# Minibinder substitutions against an Actinomycetes SMP-30/Gluconolactonase/LRE-like protein

The target was an SMP-30/Gluconolactonase/LRE-like region domain-containing protein from Actinomycetes.

Target sequence: MTAGYDFTPVESRRHALGEGARALGDGFVFVDLLEGRLFHLGTERPPRQLAHLDVPLGAVAPLAGGGWVAAAGTGFALLRNGVTWLHRPGDGASTPVRMNDGVTDPSGRFWAGSMAYDATVGAGSLYRLDADLSLTEVMDGLTIPNGPAFNAAGDVMYVADTALGTIYRCDVHVDSGEVTERNTFARIEDASPDGMTVDAEGYLWCAMWGGSRVNRYAPDGTLNRSIGLPASQPTSVALSVTHPFSIVITTATHGLPKPLDHDGRVLKAQADVGGLALKAFAAHGIF

Starting binder: MRRSFGFLDILLRFLSPEERRYFRRLYRELRRRNPAVAGPFQRRIQAAAERFRRRRNRNSEESRLAVRRLRRLIRLYLFQFQDYLYYLEARR

The two are predicted to dock like this:
């Protein structure tokens, strides 16, 4: 068993801001955030575009019953024969904001963060969308929130603030989704933590934007692995659930004067550990 | 005239020639499109650079780490400049 992975691009296409990679079924979904495009990467197939919105698309999760819940534009929407807006908390912001990363927790709630376009410090928030379609702001004072990522039990949530170079570890009440504690988990000085996922062994994977690597952390915050990537701006990481395991890294060209290597391409390798199943968002059948 | 690019001299030590040209182009465009936003970005970069000016540099690991931190922040601000320009373009 080797410690290194052999990352290759899944196709030649470069994304402006590849993001939000999640394992789904035998494959993966991901977005090009700034282009508002949703893609599916199947087993042994190049990505296919599933949707194209006229607003930024930060992240999606499957709806129980078909379609997607999305963090998009200034809020939350369902993508099902068009776009149905649920909430737009960003429309009331004092400075322009957009949605960023998001994910479902093991109980099927959808979490996503917002950030200011002008990088106003503390102007971002983390929200939780519950099954009854109510929206709760669970954390404010963030600048560029990424993740979150949940452990298998759903009682630990990791949140990155990419601007601060910090990953937080939070305690979560599984039954209510209430966030009860937040502590610094890791501080990164020479790269910026971006999208994250927890693997089947309970370790946290985090794309290190601007650091040409993906890191793996033990639950106690100890760095377990640091794997070099042939792209300078990795943005998210996902692991497949079934054998043979794969790891997928999204990357970005946005912010680069000239893309080199595989900047903006989606990278894939065989992995020696699997991920956690992505839970569908379980709306109560309310519109 | 005010030296509106004076803070860029600080950045030149931490960016490649290609990155410097790209940054100047983005900053010039941002100033043209929305000068009220350019000032805060400049102030954040200047504040970050001031923190590292007072350190012993070049010969210590602490100095090398400080340089890497500053480079991280500058690159992040370049990304955010482009993010904001994207927002302005989408509103047209």

All structures and outcomes here were computed, not measured.

## Y22→E, F41→E and F79→L

In the Y22→E, F41→E, F79→L variant, predicted recognition of the target was far poorer. In the starting binder, Y22 (helix 2) lay against target G255, L256 and P257, F41 (helix 3) against target D118, and F79 (helix 4) against target L17, W209 and H254. The variant could not be docked reliably, so its contacts were unknown. Removing three aromatic rings, and possibly putting an acid beside D118, may have been too much at once. The starting design remained the current lead.

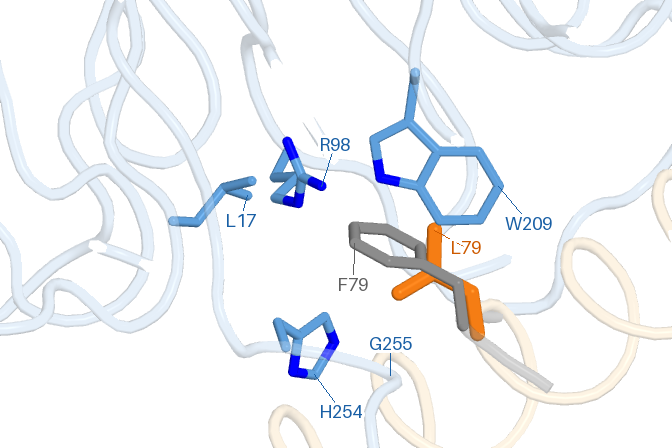
Binder F79→L (old side chain gray, new orange) with target L17, R98, W209, H254 and G255 (blue). Throughout, dashed lines are the polar contacts of just the one model drawn; some don't hold up in repeat predictions, and the text doesn't count them.

## V37→A, R68→K and L76→R

Variant V37→A, R68→K, L76→R was predicted to be affinity-lowering and was dropped. Binder position 37 lost its marginal contact with target D118, and position 68 left target D190. In helix 4, R76 still packed against target A163 and W209 and added a hydrogen bond to the A163 backbone, but binder R72 traded its bonds to the T162 and A163 backbones for one to target E189. The new arginine may have competed with R72, though it was not tested alone.

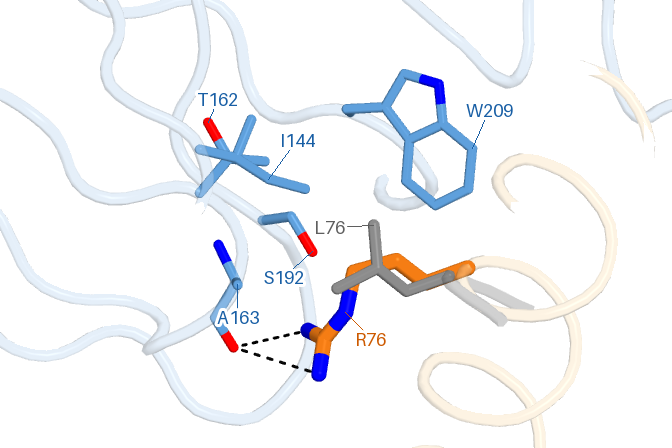
Binder L76→R with target I144, T162, A163, S192 and W209.

## Y86→Q

With Y86→Q in place, modelled binding stayed about level. Near the end of helix 4, the tyrosine had packed against target L34 and hydrogen-bonded to its backbone, whereas glutamine only grazed L34 and H254. New contacts, including a salt bridge from binder R44 to target D118, may have compensated. The current lead kept its tyrosine.

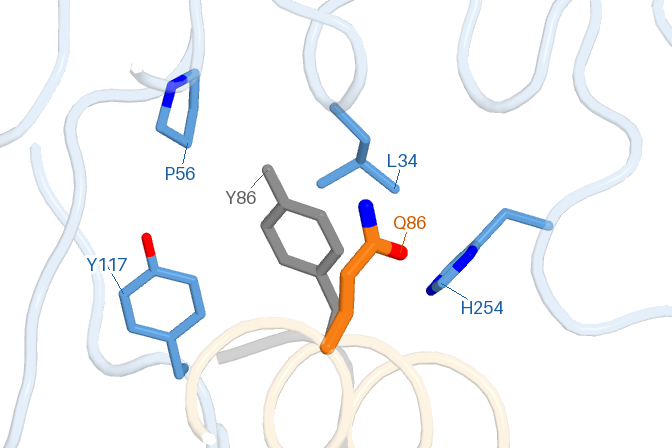
Binder Y86→Q with target L34, P56, Y117 and H254.

## Y22→H, R68→A and D83→E

In the Y22→H, R68→A, D83→E variant, predicted recognition was better, and it became the current lead. Binder E83, in helix 4, preserved the aspartate's salt bridge to target R98, contact with Y117 and backbone hydrogen bond to H254, and added packing against L34 and H254. Binder H22 still rested on target P257, and A68 on target D190. Binder Q80 also gained a hydrogen bond to the target's Y117 backbone.

Glutamate's extra methylene plausibly filled the site better without sacrificing charge, but the gain belonged to the three substitutions together.

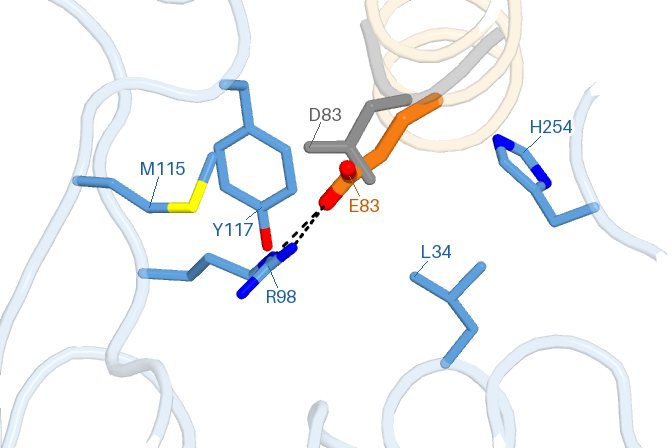
Binder D83→E with target L34, R98, M115, Y117 and H254.

## R75→V, F79→Q and E83→L

Variant R75→V, F79→Q, E83→L came out as strongly affinity-lowering in the prediction and was discarded. Binder V75 still touched target W209, and Q79 gained a hydrogen bond to target Q233 while losing L17. Binder L83 could not form the salt bridge to target R98 and also lost Y117. Replacing an acid beside an arginine and an aromatic ring beside hydrophobic residues probably outweighed the new bond.

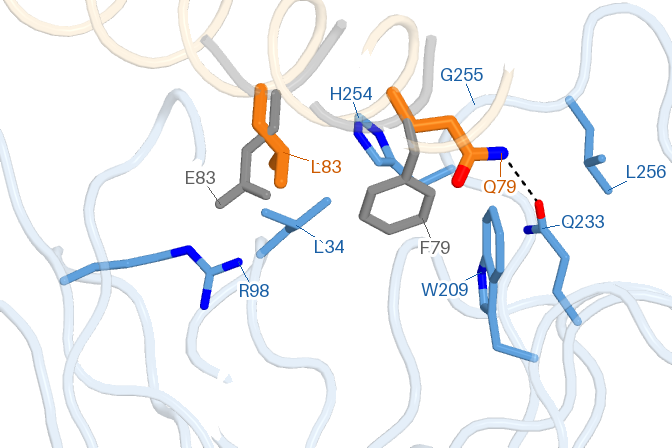
Binder F79→Q and E83→L with target L34, R98, W209, Q233, H254, G255 and L256.

## Q80→K

With Q80→K in place, computed binding held roughly steady, so the current lead was unchanged. Lysine at this helix 4 position kept the hydrogen bond to the target's Y117 backbone and the contact with A119, and packed against Y117 instead of I144. Its positive charge sat near target R98, which may have offset any benefit.

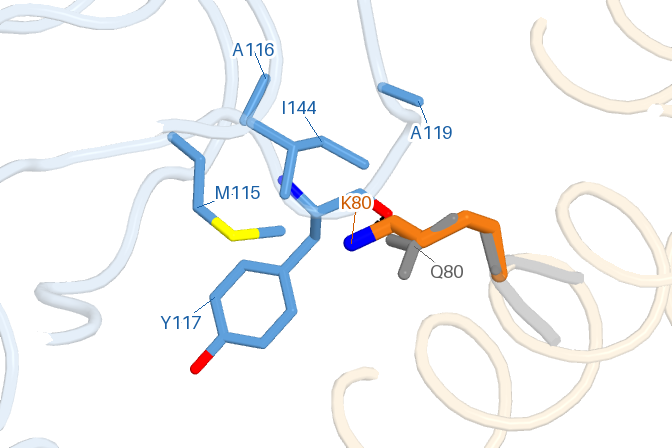
Binder Q80→K with target M115, A116, Y117, A119 and I144.

## F41→Y, L76→W and Y87→F

In the F41→Y, L76→W, Y87→F variant, predicted recognition was much poorer, and none of the three was kept. Binder Y41 added a hydrogen bond to the target's D118 backbone, W76 added target A119 to leucine's partners I144, A163 and W209, and F87 stayed against target P96 and Y117. Only binder Q80's bond to the Y117 backbone was lost. Tryptophan may have crowded the site, but the contacts did not explain so large a drop.

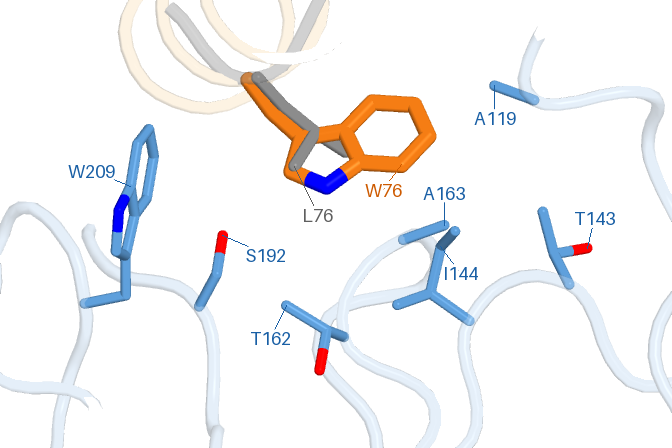
Binder L76→W with target A119, T143, I144, T162, A163, S192 and W209.

## Y84→R

Variant Y84→R was predicted to be affinity-preserving and was not adopted. The helix 4 tyrosine had rested on target Y117; arginine instead packed against target P96 and D118 and formed a salt bridge with D118. This looked like an even exchange of aromatic packing for a charge pair.

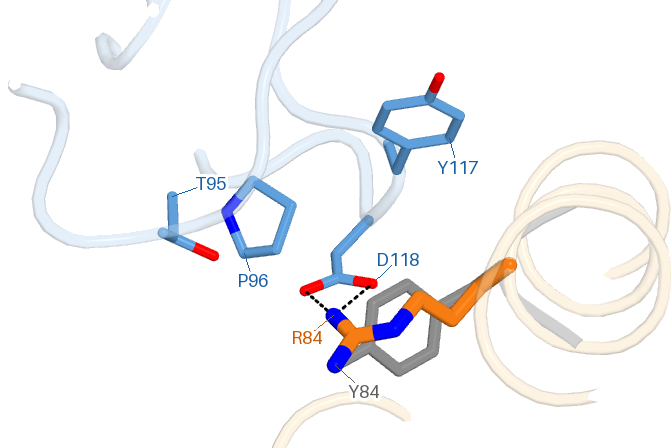
Binder Y84→R with target T95, P96, Y117 and D118.

## R25→A

With R25→A in place, modelled binding rose, and this variant became the current lead. Neither side chain at this helix 2 position touched the target consistently. Elsewhere, binder F81 and Y84 gained contact with target D118 as F41 lost it, and binder Y86 settled against target H254. The effect was presumably indirect, perhaps a small shift in how the helices sat.

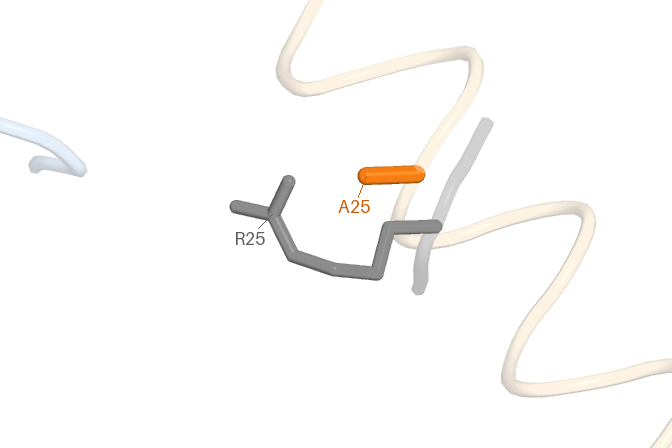
Binder R25→A, with no target residue close enough to be drawn.

## V37→A, R44→L and Q80→K

In the V37→A, R44→L, Q80→K variant, predicted recognition was poorer, so the current lead stood. Binder position 37 made no lasting target contact either way. In helix 3, L44 touched target V121 but gave up arginine's hydrogen bond to the D118 backbone. Binder K80 packed more widely, adding target M115, Y117 and A119, yet again lay near R98. Since Q80→K had been neutral on the previous lead, the lost hydrogen bond was a reasonable suspect.

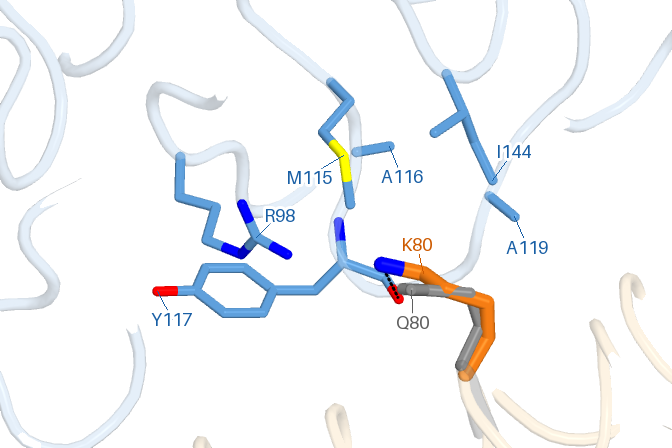
Binder Q80→K with target R98, M115, A116, Y117, A119 and I144.

## F79→L, Y86→V and Y87→M

Variant F79→L, Y86→V, Y87→M was computed to be sharply affinity-lowering and was set aside. Binder L79 retained target W209 and H254 but no longer reached L17. Binder V86 lost target H254, while M87 stayed on target P96 and Y117. Hydrogen bonds from binder R75 to target G210 and from binder E83 to H254 also vanished. Losing three rings probably loosened the fit of helix 4, though their separate costs were unknown.

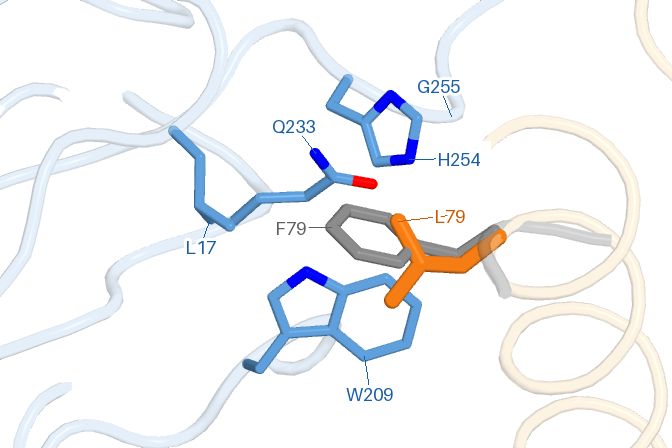
Binder F79→L with target L17, W209, Q233, H254 and G255.

## L76→F

With L76→F in place, predicted binding fell, and leucine stayed. Phenylalanine kept target I144 and A163 and reached A119, but lost W209. Nearby, binder R75 lost its bond to the target's G210 backbone, and binder Q80 and F81 lost target I144 and D118, respectively. Together with the arginine and tryptophan variants, this suggested that side chains larger than leucine disturbed their neighbors here.

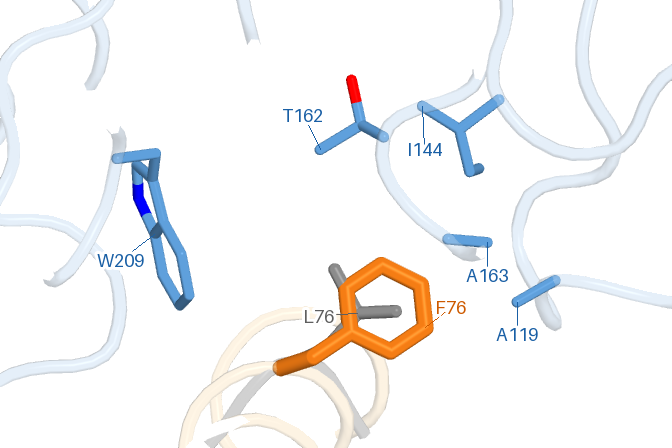
Binder L76→F with target A119, I144, T162, A163 and W209.

## R44→L

In the R44→L variant, modelled recognition was weaker, so arginine was retained. Leucine could not replace the hydrogen bond to the target's D118 backbone and found no stable partner. This substitution was costly by itself, which supported the suspicion that it had contributed to the decline with V37→A and Q80→K.

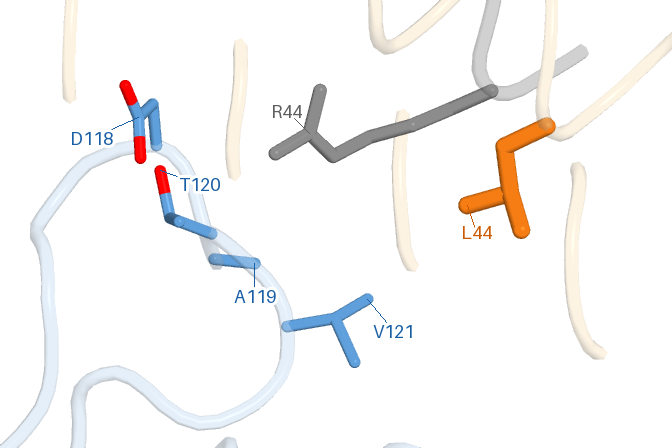
Binder R44→L with target D118, A119, T120 and V121.

## H22→S

Variant H22→S was predicted to be affinity-lowering and was not carried forward. In the current lead, histidine lay across target G255 and P257, whereas serine touched only P257. A ring probably covered this glycine- and proline-containing loop better than a short side chain could.

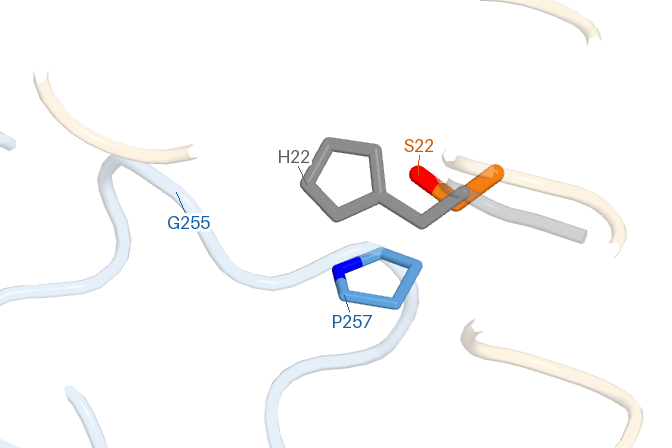
Binder H22→S with target G255 and P257.

## The final design

The best design carried Y22→H, R25→A, R68→A and D83→E. It had a confidently modelled interface and was predicted to bind far better than the starting design.

Final binder: MRRSFGFLDILLRFLSPEERRHFRALYRELRRRNPAVAGPFQRRIQAAAERFRRRRNRNSEESRLAVARLRRLIRLYLFQFQEYLYYLEARR

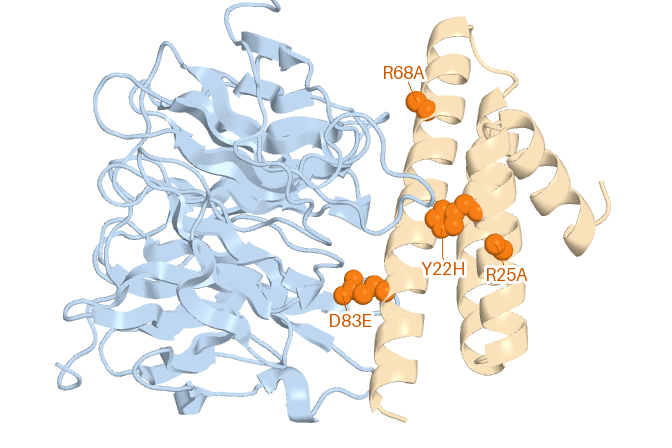
The final complex, with the target in pale blue, the binder in pale orange and side chains that differ from the start as orange spheres.

## What the predictions favored against this target

Binder helix 4 carried most of the interface. The predictions favored leucine at 76 against target I144, A163 and W209, phenylalanine at 79 against target L17, W209 and H254, and glutamate at 83 paired with target R98. Support for the last two came only from combined substitutions. Binder R69 paired with target E189, R72 hydrogen-bonded to target T162, A163 and S192, and Y87 packed against target P96 and Y117, although none was tested individually.

Outside that helix, the predictions favored arginine at 44 for the target's D118 backbone, a ring such as histidine at 22 for target G255 and P257, and alanine over arginine at 25. Binder positions 80, 84 and 86 tolerated lysine, arginine and glutamine, respectively, without predicted gain.

The changes to avoid were enlarging position 76, shrinking 22 to serine, putting leucine at 44, and combinations that removed the ring at 79 or the acid at 83.